User: The target is peptidase M15 from Caudoviricetes.

Target sequence: MFKFEERWPNFSKKELACRCGSCSVDSWENINFESLDKLQKMRIALGFAMPISSAFRCKNHKSEKSKKEPGAHGHGQGFDIACSHEQALTILECARKFGFTGVGVKQKGGGRFVHVDDMPNEPGKNRPRPHVWSY

Starting nanobody: QVQLVESGGGVVQPGRSLRLSCAASGFNDDILFMGWYRQAPGKQRELVARISTVVDYANYADSVKGRFTISRDNSKNTMYLQMNSLKPEDTAVYYCAAKEVAPDLRETLHWGQGTQVTVSS

Model: All structures and outcomes here come from computed predictions, not measurements.

User: Suppose the nanobody, numbered sequentially, has valine in place of Met34, lysine in place of Tyr57 and proline in place of Ala102. Would a poorer binder be expected?

Model: Yes, a far poorer one in the prediction, with no reliable pose. Only Tyr57, in CDR2, has steady contacts beforehand, against target Phe48, Glu86 and Thr90. Losing its ring may matter, but the mutations aren't separated. The starting design remains the baseline.

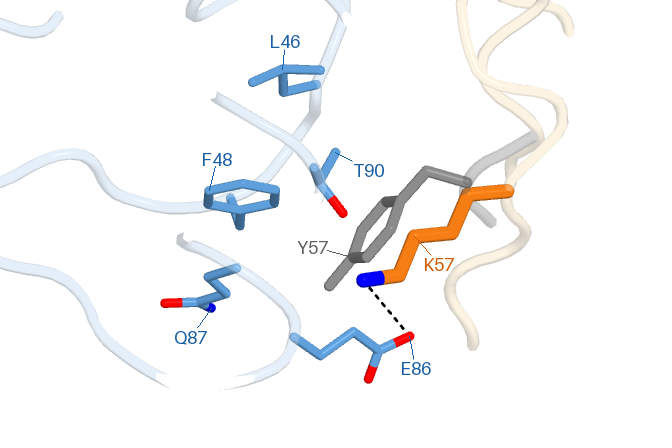
Lysine in place of Tyr57 near target Phe48, Glu86 and Thr90, with the old side chain gray, the new orange and target residues blue. Here and below, any dashes link polar atoms that lie close in one sampled model; the description keeps to bonds found in a majority of the models.

User: Determine whether modelled binding rises with isoleucine in place of Leu32.

Model: No, predicted binding falls sharply. Leu32 in CDR1 rests against target Lys41, Ile44 and Ala45, while the variant has no convincing placement. Both residues are hydrophobic, so this helix probably needs leucine's shape.

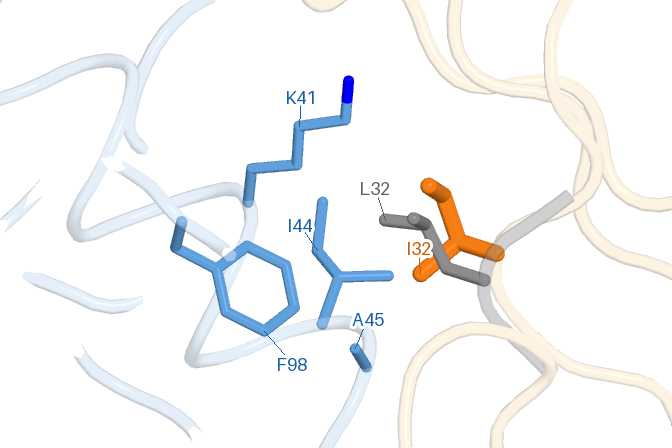
Isoleucine in place of Leu32 near target Lys41, Ile44 and Ala45.

User: Is predicted binding worse with glutamate in place of Ser52, alanine in place of Val54 and lysine in place of Tyr57?

Model: Yes, far worse as modelled, and the pose is uncertain. Tyr57's ring goes, Val54 shrinks beside target Lys97 and Phe98, and a charge appears near target Ala45. Any of these could contribute.

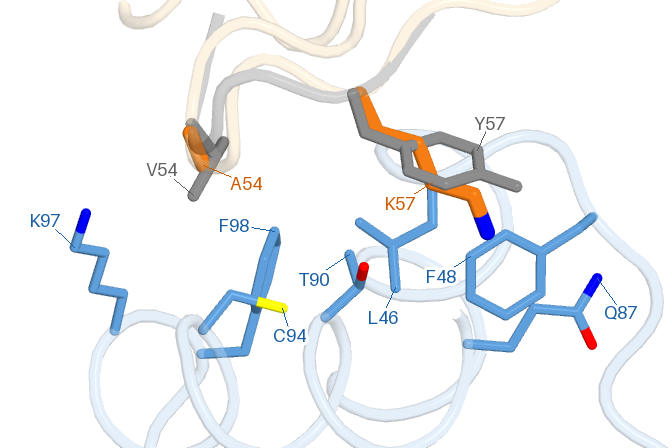
Alanine in place of Val54 and lysine in place of Tyr57, overlaid on the baseline pose near target Phe48, Lys97 and Phe98.

User: With phenylalanine in place of Arg50, is it expected to bind more tightly than the baseline?

Model: No, it is predicted to bind much less tightly. Arg50 in CDR2 hydrogen-bonds to the backbone of target Ile44 and Ala45. Phenylalanine's side chain cannot, which may explain why no dependable pose emerges.

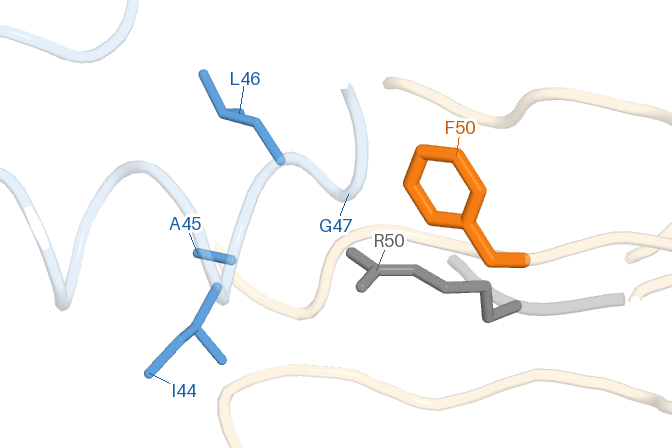
Phenylalanine in place of Arg50 near target Ile44 and Ala45.

User: What's the verdict on leucine in place of Tyr57?

Model: Unfavourable, with weaker predicted binding. Leucine keeps target Phe48 and gains Leu46 but loses Glu86 and Thr90, while binder Phe33 loses target Ile44. Hydrophobicity apparently cannot substitute for tyrosine's reach.

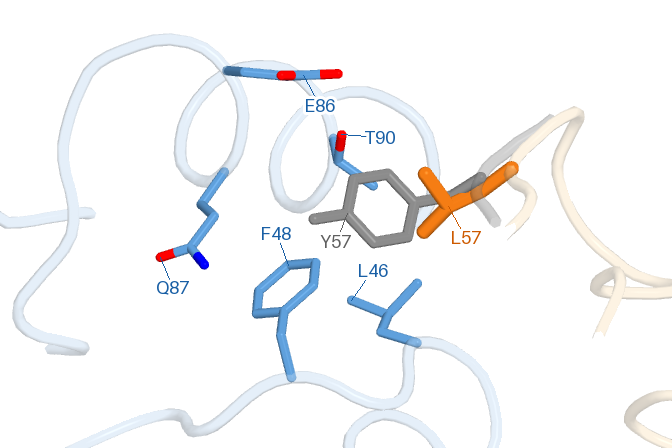
Leucine in place of Tyr57 near target Leu46, Phe48 and Thr90.

User: Suppose glutamine is present in place of Asp30. Would a poorer binder be expected?

Model: No, a better one by prediction, and it becomes the baseline. Asp30 in CDR1 forms a salt bridge with target Lys41, whereas glutamine makes no steady contact. The bridge seems dispensable, though the contacts don't explain the gain.

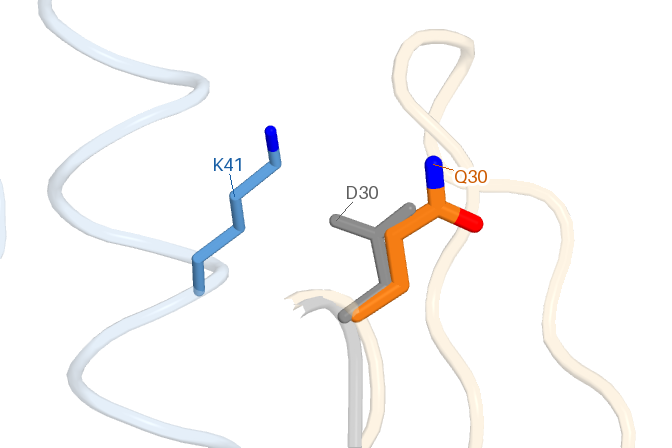
Glutamine in place of Asp30 near target Lys41.

User: Determine whether predicted binding rises with isoleucine in place of Arg50, lysine in place of Ser52, aspartate in place of Asn59 and aspartate in place of Glu107.

Model: No, computed binding falls steeply, leaving no trustworthy pose. In the baseline, Arg50 and Ser52 hydrogen-bond to the target backbone, Asn59 meets target Gly47, and Glu107 grazes target Pro9 and Ile44. Losing arginine is a plausible cause, though this round doesn't isolate it.

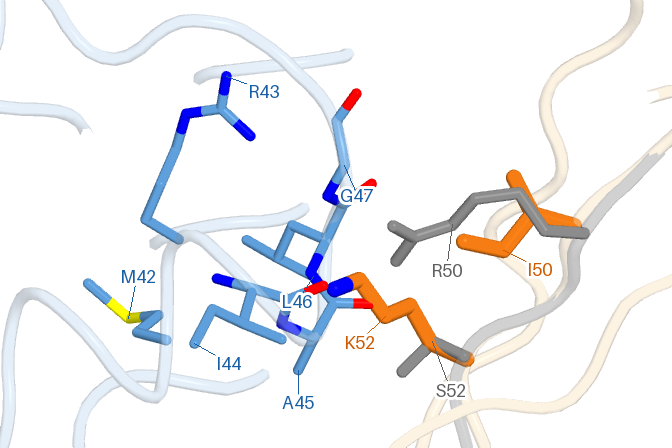
Lysine in place of Ser52 and isoleucine in place of Arg50, overlaid on the baseline pose near target Ile44 and Ala45.

User: Is the variant with tyrosine in place of Phe33 worse than the baseline?

Model: Yes, it is predicted to be worse. Either ring contacts target Ile44, but binder Arg50 loses its hydrogen bond to target Ala45, and binder Asn59 leaves target Gly47. The added hydroxyl may disturb its neighbours.

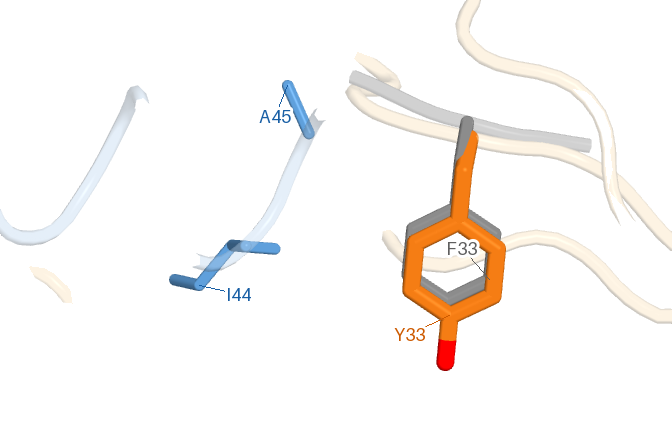
Tyrosine in place of Phe33 near target Ile44 and Ala45.

User: Is it predicted to bind more tightly with lysine in place of Arg50, tyrosine in place of Ser52, phenylalanine in place of Tyr57 and methionine in place of Leu105?

Model: No, far less tightly as computed, without a credible pose. Leu105 in CDR3 normally lies against target Arg7, Asp37, Gln40 and Lys41. That patch changes along with CDR2's hydrogen-bonding and aromatic contacts, so no single mutation can be blamed.

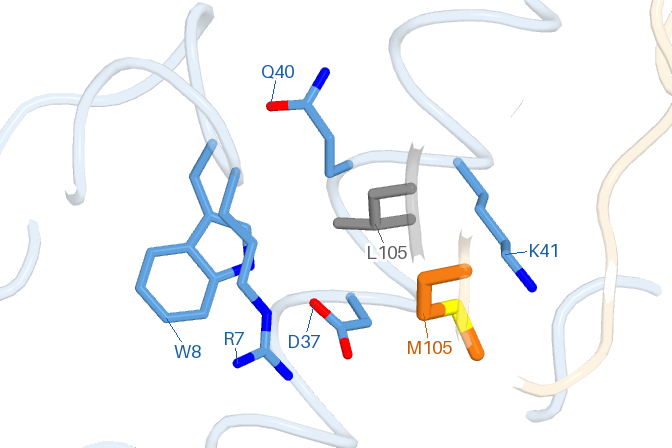
Methionine in place of Leu105 near target Arg7, Asp37, Gln40 and Lys41.

User: What's the verdict on glutamate in place of Phe33, valine in place of Arg50 and serine in place of Asn59?

Model: Very unfavourable, with much weaker modelled binding and an unresolved pose. A charge replaces the ring beside hydrophobic target Ile44, arginine's hydrogen-bond donors disappear, and the side chain at target Gly47 shortens. Each could hurt.

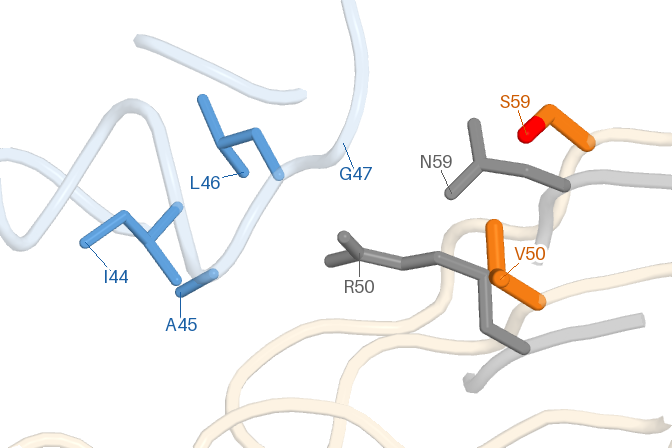
Valine in place of Arg50 and serine in place of Asn59 near target Ile44, Ala45 and Gly47.

User: Suppose glycine is present in place of Arg106. Would a poorer binder be predicted?

Model: Yes, a far poorer one is expected, and it can't be placed reliably. Arg106 has no steady target contact to explain this. Perhaps glycine loosens the CDR3 loop that presents Leu105.

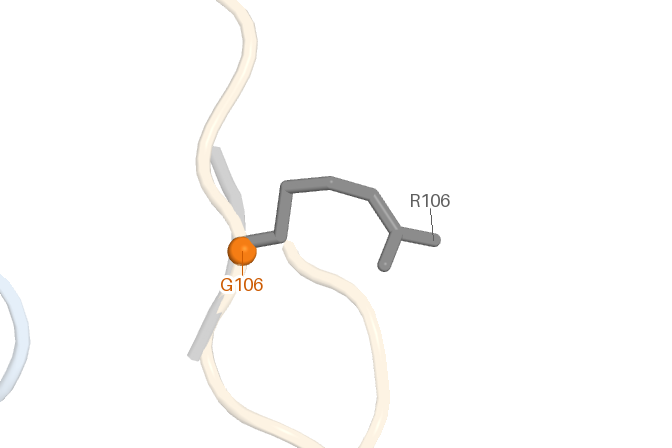
Glycine in place of Arg106, with no target residue close enough to draw.

User: Determine whether computed binding rises with aspartate in place of Gln30, isoleucine in place of Ser52, glutamate in place of Lys99 and serine in place of Ala102.

Model: No, predicted binding drops greatly, with no clear pose. Isoleucine cannot supply Ser52's hydrogen bond to target Ala45, and the less favoured Asp30 returns. Binder Lys99 and Ala102 only brush target Ile44 and Lys41, respectively. The individual effects are unknown.

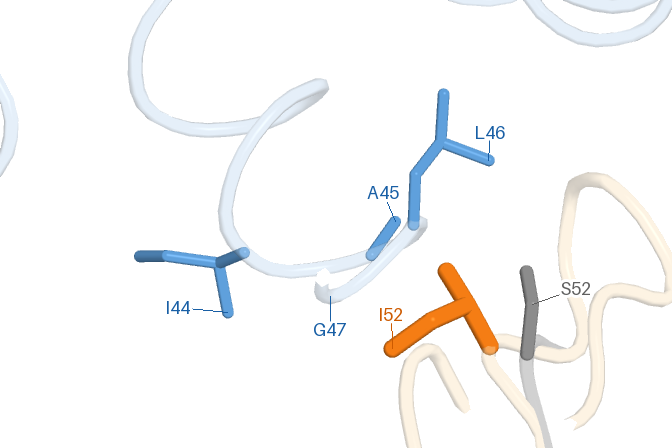
Isoleucine in place of Ser52, overlaid on the baseline pose near target Ala45 and Leu46.

User: Is the variant with threonine in place of Tyr57 expected to be worse at binding?

Model: Yes, far worse by prediction, and its placement is doubtful. Threonine is probably too short to span target Phe48, Glu86 and Thr90 as tyrosine does, consistent with leucine's milder loss.

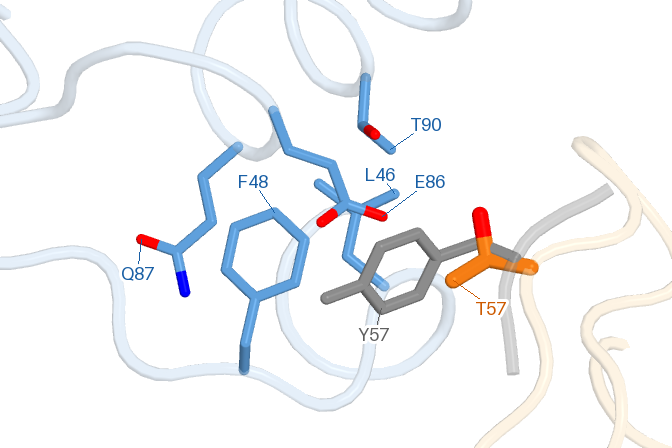
Threonine in place of Tyr57 near target Phe48, Glu86 and Thr90.

User: Is it predicted to bind more tightly with threonine in place of both Asn28 and Ile31, tyrosine in place of Phe33 and glutamine in place of Glu107?

Model: Yes, more tightly as modelled, and all four enter the baseline. Gln107 settles against target Ile44, which glutamate only grazed, perhaps because a neutral amide suits that hydrophobic surface better. Binder positions 28 and 31 still lack steady contacts. Tyr33 keeps the ring contact with target Ile44. It is unfavourable alone, so its companions may accommodate or outweigh it.

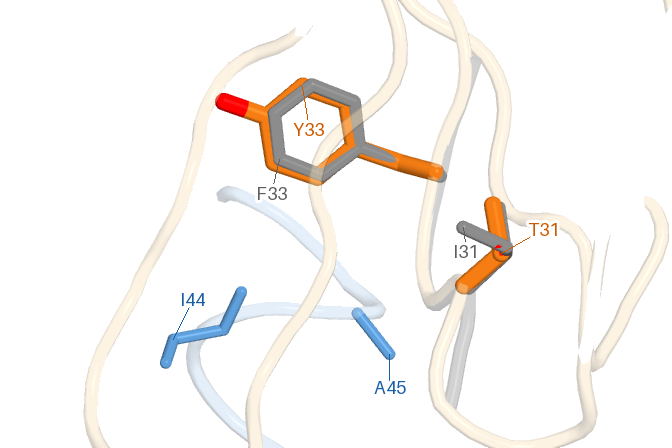
Tyrosine in place of Phe33 and threonine in place of Ile31, with target Ile44 and Ala45.

User: What's the verdict on asparagine in place of Gln30, alanine in place of Ser52 and glycine in place of Ala102?

Model: Favourable: predicted binding improves, making this the baseline. Ala52 trades serine's hydrogen bond for light contact with target Ala45 and Leu46. Asn30 makes no steady contact, and Gly102, like alanine, skims target Lys41. Binder Val54 also loses its packing against target Lys97, and binder Asn59 a hydrogen bond to target Leu46's backbone, so the contacts leave the gain unexplained.

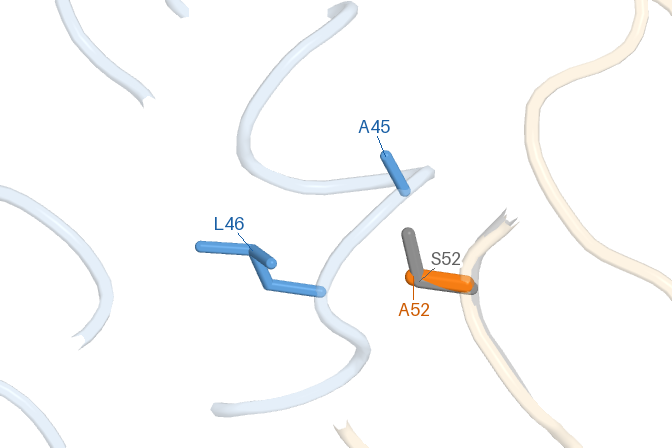
Alanine in place of Ser52 near target Ala45 and Leu46.

User: Suppose it has valine in place of Leu32, phenylalanine in place of Tyr33 and asparagine in place of Val55. Would a poorer binder be expected?

Model: Yes, a poorer one in the prediction. The shorter Val32 keeps target Ala45 but loses Lys41 and Ile44. Binder Phe33 still meets target Ile44, and Asn55 adds a hydrogen bond to target Glu93. The lost packing may contribute, but isn't isolated.

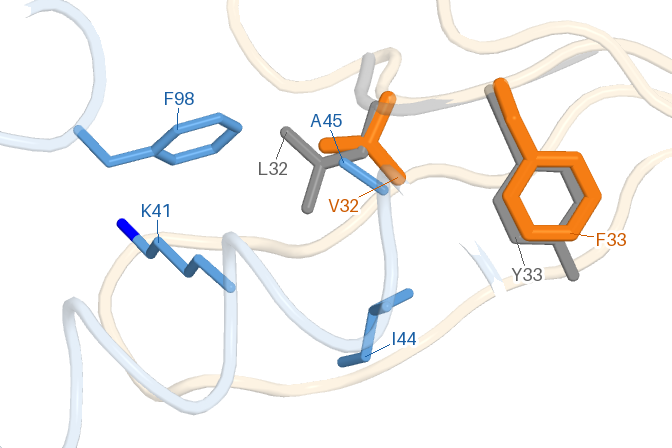
Valine in place of Leu32 and phenylalanine in place of Tyr33 near target Lys41, Ile44 and Ala45.

User: Determine whether predicted binding rises with only asparagine in place of Val55.

Model: No, computed binding falls. Asparagine keeps valine's contact with target Glu93 and adds a hydrogen bond, while binder Val54 gains packing against target Cys94 and Lys97. Possibly, stripping water from the amide costs more than these contacts repay.

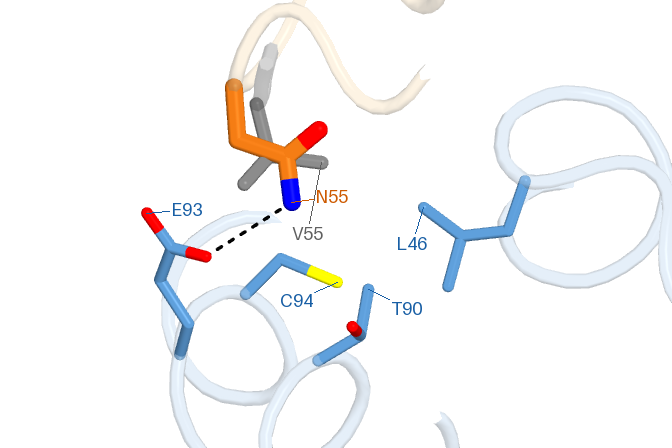
Asparagine in place of Val55 near target Glu93 and Cys94.

User: Which design is best overall?

Model: The one from round fifteen, predicted to bind far better than the start, with a confidently modelled interface. It carries Thr28, Asn30, Thr31, Tyr33, Ala52, Gly102 and Gln107.

Final sequence: QVQLVESGGGVVQPGRSLRLSCAASGFTDNTLYMGWYRQAPGKQRELVARIATVVDYANYADSVKGRFTISRDNSKNTMYLQMNSLKPEDTAVYYCAAKEVGPDLRQTLHWGQGTQVTVSS

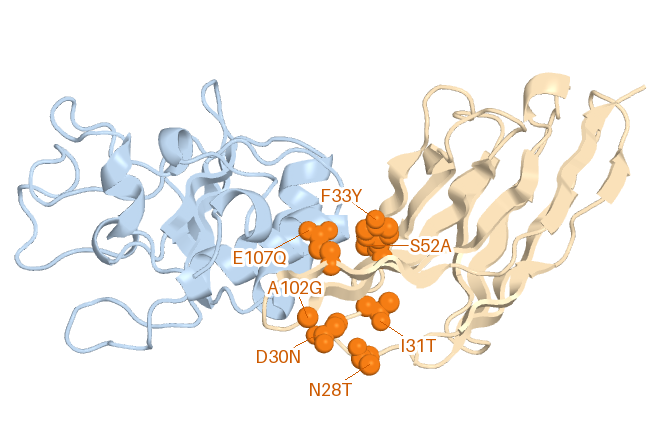
The final complex, with the target pale blue, the binder pale orange and side chains that differ from the start as orange spheres.

User: What does this target want from a binder?

Model: The predictions favour hydrophobic cover of the target helix around Lys41 and Ile44, supplied by binder Leu32, Val101, Leu105 and a ring at 33, with neutral Gln107 alongside. In CDR2, they favour Arg50 donating hydrogen bonds to the target backbone, Tyr57 spanning target Phe48, Glu86 and Thr90, and nonpolar Val55 beside target Glu93. Binder Val54 adds a backbone hydrogen bond to target Lys97, and binder Asn59 meets target Gly47. Among these, single mutations directly support keeping Leu32, Arg50, Val55 and Tyr57.

They argue against reshaping binder Leu32, removing Arg50, shrinking Tyr57 or putting glycine at 106. Small residues look safest at binder position 52, although larger ones appear only in combinations, and a neutral amide is favoured at 30. An extra salt bridge or hydrogen bond does not guarantee better predicted binding.